# Designing a minibinder against an NlpC/P60 protein

The target is an NlpC/P60 domain-containing protein from Pseudonocardiaceae, and the sequence shown may be just one of its domains.

Target sequence: MGWRRGGRLGAVAMGVGLLLAVAADGSGVAATRASGFGEQVLARAETWYRQNLQYSQERCYQTGIGYADIDWGGPLGGCRWPYYRTDCSGFVSMTWGLKFSYATPRPGDSPDLADVAHRIQLPQLRAGDILVADGKHVRLFERWLDYAEGRYRAYDFGSTPVKHQDYVWGAPGEHAYRPMRPNSHP

Starting binder, 65 residues: MKKFKFDKEFEIRLKNLLGPEPTYEDLKEVVEFFNGKDLTEEEREYIFKVGQEAFEKILKREAEQ

Predicted complex (target, then binder):
């Protein structure tokens, strides 16, 4: 079992501290105000990125423990801590350290991530914030690479495997996301 | 933290999680110990808090190595 030695060391140290400092240049406000929570969120995200997880709305997982049978013992059909559902909103719930897996926000659904988050403006995005396409998808924002061109880096568990890559805001094929921030760390 | 009690075996298992160098195995053992137990919401909240803090220590230690 090599997971303790292998996948977690470099990503947390190199990704969070350095990127936040560098991102203060062109990205503006969000990078200069990044909190330790944002660093924690990205560190947690990295643990799933480094695993060979299969996307599933019917499975529960936790780093260091493994899979569990689908257990809707959490409210509203989600996995309960320590486990999280292996899909886009379960992944976000894991990175935010929530007690159970929340759903992707949509009008009329509850509880979803909009119950524990608030709308922000696009330039305010920082590590730990999310991009929400109501009823469709949620993506975990890391940092702006070039705000003027709309280029940003994010984690995305919309399919197998978890992605950690660059995206362009408003590009063809991108959902019409709305940016949101967890209420626990406004 | 009143009204909230665990037996001594439970508290022994928590000691490593509360310590300076928790491991994933420490976390797994605590989770497995509580699997199937009928916990109050206050007990669940405490275990959640301790477990998340331990998880953060593990990640921070891995980042420093």
């Amino acid at each position: 079992m090599g997971w303790r030695r292998g996948g977690r060391l470099g990503a947390v140290a190199m990704g969070v501290g350095l990127l936040l400092a560098v991102a203060a240049d062109g990205s503006g406000v969000a990078a200069t105000r990044a909190s330790g929570f944002g660093e924690q969120v990205l560190a947690r995200a990295e643990t799933w990125y480094r695993q060979n997880l299969q996307y599933s709305q019917e499975r529960c997982y936790q780093t260091g423990i493994g899979y569990a049978d689908i257990d809707w013992g959490g409210p509203l059909g989600g996995c309960r801590w320590p486990y999280y559902r292996t899909d886009c909103s379960g992944f976000v719930s894991m990175t935010w350290g929530l007690k159970f897996s929340y759903a992707t926000p949509r009008p009329g659904d509850s509880p979803d991530l909009a119950d524990v988050a608030h709308r922000i403006q696009l330039p305010q995005l920082r590590a730990g914030d999310i991009l929400v396409a109501d009823g469709k998808h949620v993506r975990l924002f890391e940092r702006w690479l070039d705000y003027a061109e709309g280029r940003y880096r994010a984690y995305d568990f919309g399919s197998t495997p978890v992605k950690h890559q660059d995206y362009v805001w408003g590009a063809p094929g991108e959902h019409a996301y709305r940016p949101m921030r967890p209420n626990s760390h406004p | 933290m009143k009204k909230f009690k665990f037996d001594k075996e439970f508290e022994i298992r928590l000691k490593n999680l509360l310590g300076p160098e928790p491991t994933y195995e420490d976390l797994k053992e605590v989770v497995e110990f509580f699997n199937g137990k009928d916990l109050t919401e206050e007990e669940r909240e405490y275990i959640f808090k301790v477990g998340q803090e331990a998880f953060e220590k593990i990640l921070k230690r891995e980042a420093e190595q």

The target's site combines helical residues (Gln40, Ala43, Arg44, Thr47), a strand-and-loop stretch from Gln62 to Ile65, and loops bearing Arg80, Trp81, Pro82, Tyr84, Gly97, Leu98 and Lys99. The binder faces it with its second and third helices.

All structures and outcomes here are computed rather than measured, so they may be mistaken. Each step edits the working design, the best so far, and is compared with it.

## Step 1: Phe34Tyr

Binder Phe34, in the second helix, has no consistent contact with the target. Is Phe34Tyr predicted to hurt or help binding?

Result: It hurts. Tyr34 only grazes target Trp81, and the binder shifts position. The added hydroxyl may disturb the fit without finding a partner. Phe34 stays.

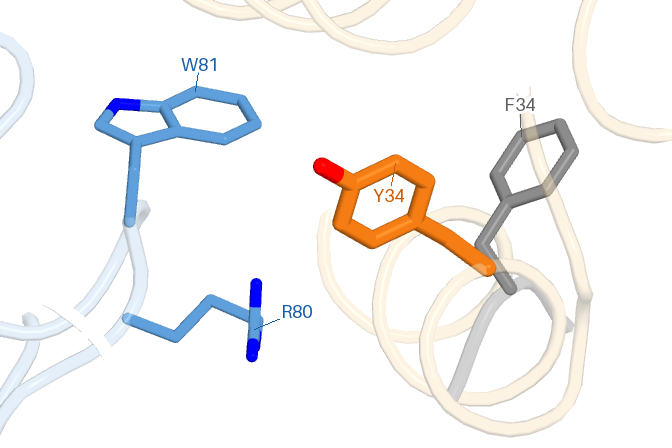
Phe34Tyr near target Arg80 and Trp81, with the old side chain gray, the new one orange and target residues blue. Here and below, any dashes link polar atoms that lie close in one sampled model; the discussion ignores those that don't recur across predictions.

## Step 2: Phe55Tyr

Binder Phe55, in the third helix, rests against target Thr63. Does Phe55Tyr make the binder stick better in the model?

Result: No, predicted binding is worse. Tyr55 touches and hydrogen-bonds to target Gln62, while binder Val31 loses target Ile65. A polar group may suit this spot poorly even when it finds a partner. Phe55 stays.

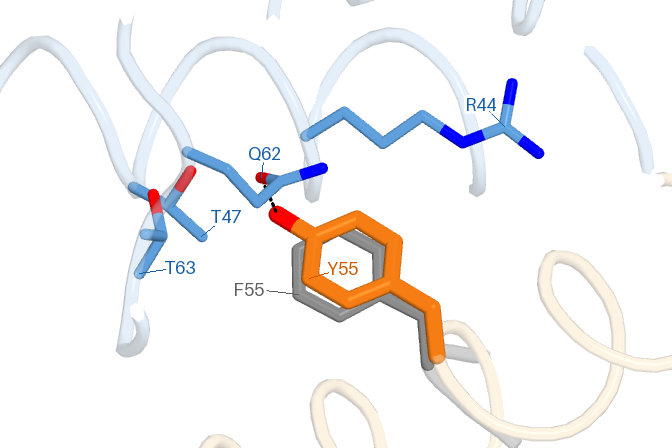
Phe55Tyr with target Arg44, Thr47, Gln62 and Thr63.

## Step 3: Phe48His

Binder Phe48, in the third helix, lies against target Trp81, Leu98 and Lys99. Should we expect binding to get worse or better with Phe48His?

Result: Better, most likely. His48 keeps those neighbors and adds a hydrogen bond to the backbone of target Gly97, although binder Val31 loses target Ile65. A flat ring with polar nitrogens probably suits a spot offering both an aromatic side chain and exposed backbone. His48 enters the working design.

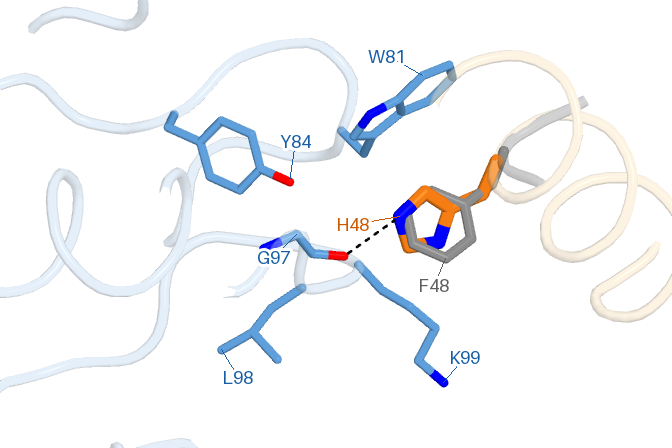
Phe48His among target Trp81, Tyr84, Gly97, Leu98 and Lys99.

## Step 4: His48Gln and Leu59Gln

Binder His48 meets target Trp81, Gly97, Leu98 and Lys99, while Leu59, farther along the third helix, meets target Arg44 and Thr47. Do His48Gln and Leu59Gln together raise, lower or preserve predicted binding?

Result: They lower it sharply. Gln48 retains target Trp81 and Lys99 but loses Leu98 and the Gly97 bond, and Gln59 merely brushes target Thr47 and Thr63. Losing either the ring or the nonpolar leucine could be responsible. Neither edit is kept.

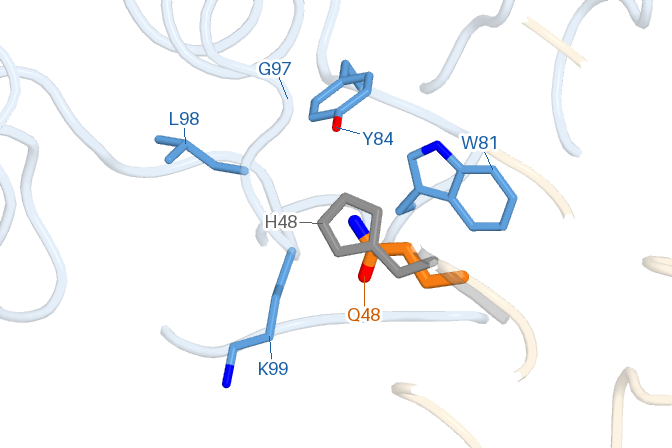
His48Gln among target Trp81, Tyr84, Gly97, Leu98 and Lys99.

## Step 5: Asn35Leu and Leu59Phe

Binder Asn35, in the second helix, just reaches target Trp72, and Leu59 sits against target Arg44 and Thr47. Are Asn35Leu and Leu59Phe expected to hurt or help binding?

Result: They hurt badly. The binder can no longer be placed reliably, so there are no new contacts to interpret. Phenylalanine might crowd the target's helix, but Asn35Leu could equally be at fault. Both are dropped.

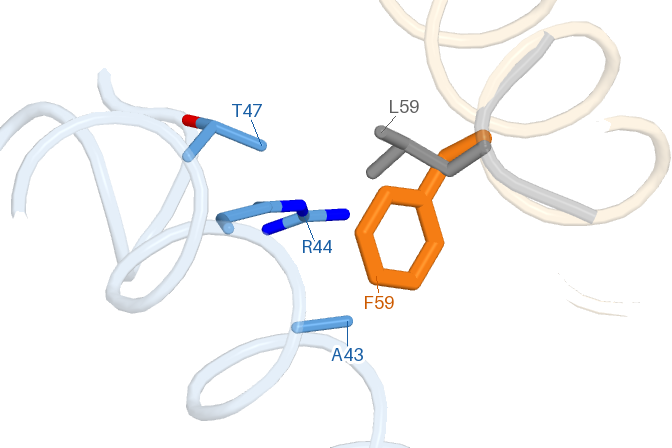
Leu59Phe laid onto the earlier design's pose, beside target Ala43, Arg44 and Thr47.

## Step 6: Glu56Asp

Binder Glu56, in the third helix, touches target Gln40 and forms a salt bridge with target Arg44. Does Glu56Asp improve the binder's modelled grip?

Result: Yes, predicted binding improves. Asp56 keeps the salt bridge without the Gln40 contact, and binder Gln52 now leans on target Arg44. The shorter acid may hold the charge pair with less flexibility to give up. Asp56 is carried forward.

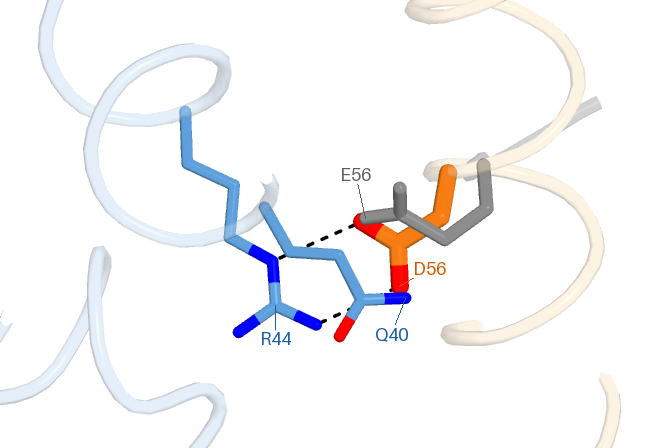
Glu56Asp with target Gln40 and Arg44.

## Step 7: Glu41Asn and Leu59Met

Binder Glu41, early in the third helix, forms a salt bridge with target Arg80, and Leu59 contacts target Ala43, Arg44 and Thr47. Does predicted binding get worse or better with Glu41Asn and Leu59Met?

Result: Worse, most likely. Asn41 finds no lasting partner, Met59 misses target Ala43, and binder Leu27 loses target Ile65 and Trp81. The missing charge, looser packing or both may account for the decline. Neither edit is kept.

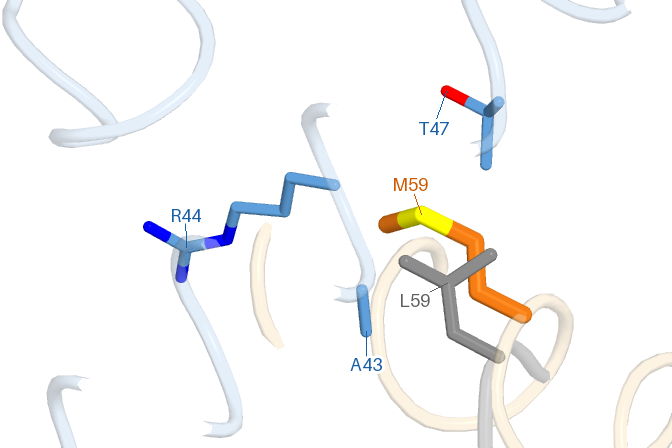
Leu59Met with target Ala43, Arg44 and Thr47.

## Step 8: Phe55His

Binder Phe55 now lies against target Gln62 and Thr63. Is Phe55His expected to raise, lower or preserve binding?

Result: It lowers it greatly. His55 hardly reaches either residue. Taken with the tyrosine result, this suggests that the position needs a nonpolar ring. Phe55 stays.

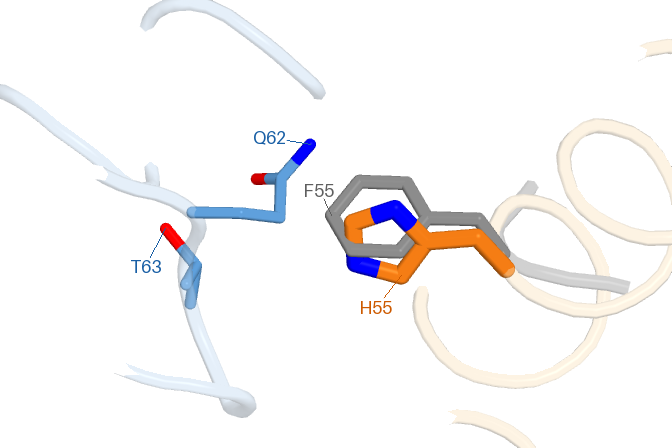
Phe55His with target Gln62 and Thr63.

## Step 9: Tyr24Leu and Asp56Glu

Binder Tyr24, in the second helix, covers target Thr63 and Gly64, while Asp56 pairs with target Arg44. Do Tyr24Leu and Asp56Glu hurt or help predicted binding?

Result: They hurt. Leu24 reaches only target Gly64, and Glu56 keeps the salt bridge and touches target Gln40. Binder Gln52 loses target Arg44, and binder Phe55 loses target Gln62. Undoing the gain of step 6 could explain this, leaving the share of Tyr24Leu unknown. Both are dropped.

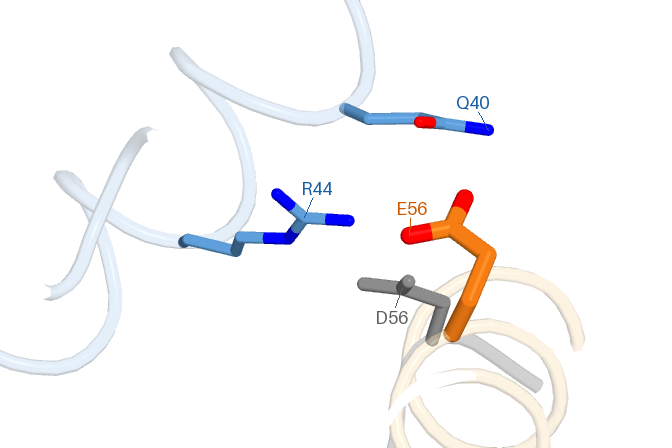
Asp56Glu with target Gln40 and Arg44.

## Step 10: Phe34Tyr and Gly51Phe

Binder Phe34 still has no regular partner, and Gly51, in the third helix, only skims target Trp81. Do Phe34Tyr and Gly51Phe make the binder stick better in the model?

Result: Yes, predicted binding improves. Phe51 nestles against target Ile65, Trp81 and Pro82. Target Trp81 also gains packing from binder Tyr34 and Val31 and a hydrogen bond from His48, though it loses binder Leu27. Binder Glu41 now pairs with target Lys99, and binder Arg44 is no longer close to the like charge of target Arg80.

The phenylalanine plausibly fills space that glycine leaves empty. Phe34Tyr alone fares worse in an earlier design, but Gly51Phe is never tested alone, so the credit belongs to the pair. Both enter the working design.

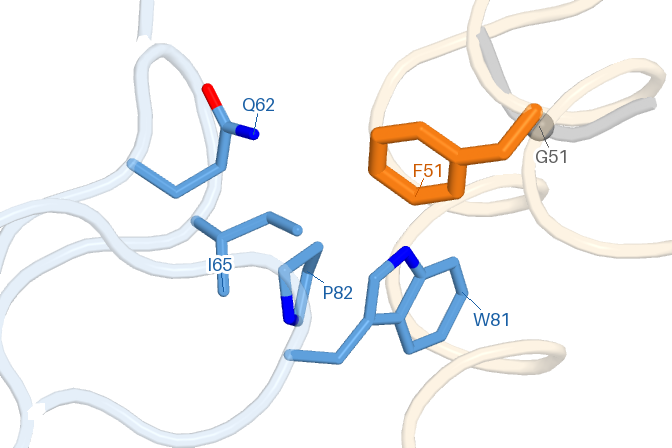
Gly51Phe with target Gln62, Ile65, Trp81 and Pro82.

## Step 11: Phe55His

In this working design, binder Phe55 contacts target Arg44 and Thr63. Should we expect binding to get worse or better with Phe55His here?

Result: Much worse, most likely. His55 retains only target Thr63, while binder Val31 loses target Trp81 and binder Asp56 loses target Gln40. Once again, the smaller, more polar ring seems unable to replace phenylalanine's packing. Phe55 stays.

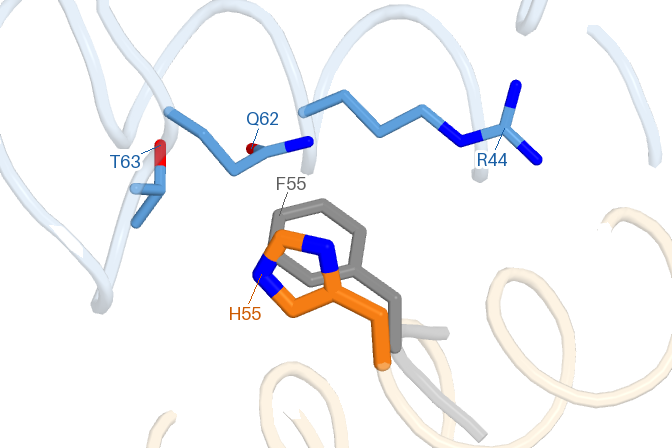
Phe55His with target Arg44, Gln62 and Thr63.

## Step 12: Glu45His

Binder Glu45, in the third helix, forms a salt bridge with target Lys99. Does Glu45His raise, lower or preserve predicted binding?

Result: It roughly preserves it. His45 makes only glancing contact with the lysine. The lost bridge may matter little because binder Glu41 offers Lys99 another acid. With no clear gain, Glu45 stays.

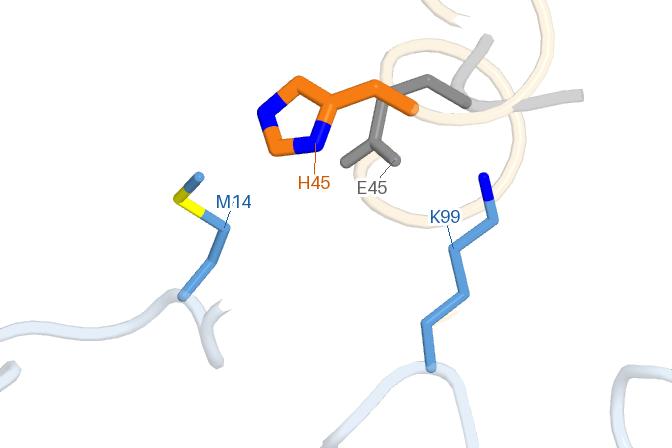
Glu45His with target Met14 and Lys99.

## Step 13: Glu41Ser

Binder Glu41 also forms a salt bridge with target Lys99. Is Glu41Ser predicted to hurt or help binding?

Result: Neither. Ser41 has no steady partner, binder Glu45 loses its own bridge, and binder His48 loses its hydrogen bonds. Meanwhile, binder Glu62 pairs with target Arg50, and binder Gln52 touches target Arg44. These gains may offset the losses, or the lost links may contribute little. Glu41 stays.

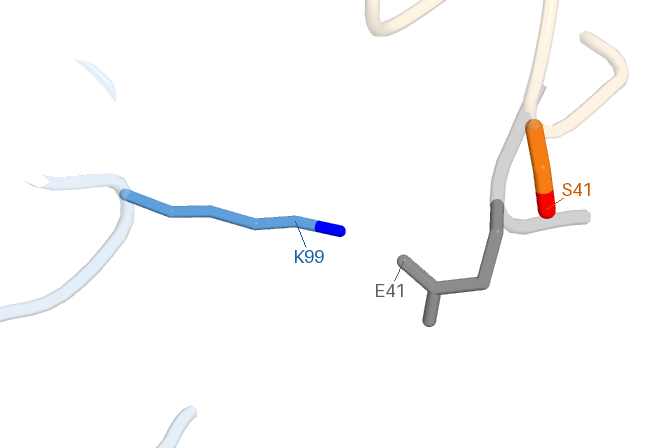
Glu41Ser near target Lys99.

## Step 14: Glu45Arg and Asp56Thr

Binder Glu45 pairs with target Lys99, and Asp56 touches target Gln40 while pairing with target Arg44. Do Glu45Arg and Asp56Thr improve the binder's modelled grip?

Result: No, predicted binding is far worse. Arg45 finds no stable contact and Thr56 keeps only target Gln40, although binder Gln52 gains a hydrogen bond to target Arg44. Since histidine is tolerated at 45, the likelier causes are a positive charge near target Lys99, the missing acid at 56, or both. Neither edit is kept.

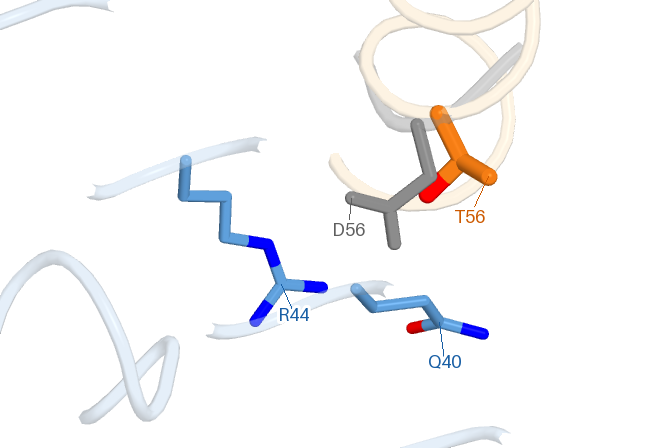
Asp56Thr with target Gln40 and Arg44.

## Step 15: Val31Ile

Binder Val31, in the second helix, sits against target Trp81 and Pro82. Does predicted binding get worse or better with Val31Ile?

Result: Worse, most likely. Ile31 keeps only target Pro82, and binder Ile47 also loses target Trp81. The extra carbon may crowd a cluster that is already snug. Val31 stays.

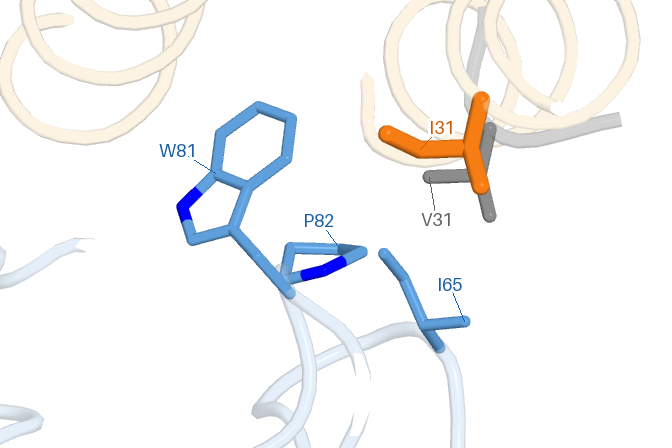
Val31Ile with target Ile65, Trp81 and Pro82.

## The final design

The best design is the one from step 10, carrying Phe34Tyr, Phe48His, Gly51Phe and Glu56Asp. It is predicted to bind far better than the starting binder, with a confidently modelled interface.

Final sequence: MKKFKFDKEFEIRLKNLLGPEPTYEDLKEVVEFYNGKDLTEEEREYIHKVFQEAFDKILKREAEQ

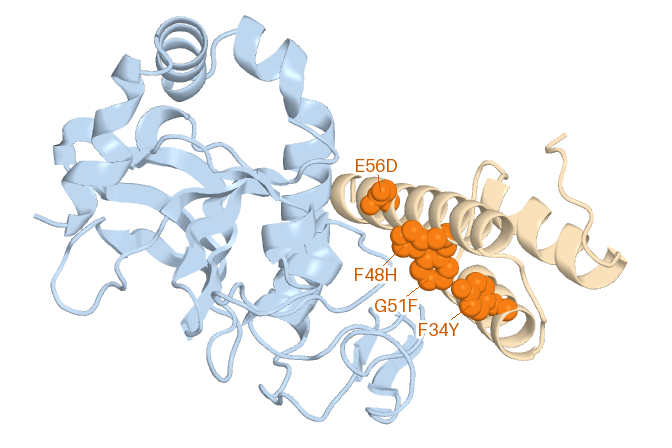
The whole final complex, with the target pale blue, the binder pale orange and side chains that differ from the start as orange spheres.

## What this target wants from a binder

The predictions favor close packing around target Trp81 and Pro82, supplied by binder Val31, Tyr34, Ile47 and Phe51, with Tyr34 and Phe51 supported only as a pair. Beside this cluster, they prefer histidine to phenylalanine at binder position 48, where a polar ring can reach the backbone of target Gly97.

Toward target Arg44 and Thr63, they favor a nonpolar ring at binder position 55 and a short acid at 56. Binder Leu59 and Tyr24 look worth keeping, although their replacements are tested only alongside other edits. The binder's acids at 41 and 45 appear less important, since either can be replaced singly with little predicted change.

The predictions argue against polar rings at binder position 55, extra bulk at 31 and Tyr34 on its own. More tentatively, they discourage a positive charge facing target Lys99 and removal of the acid facing target Arg44.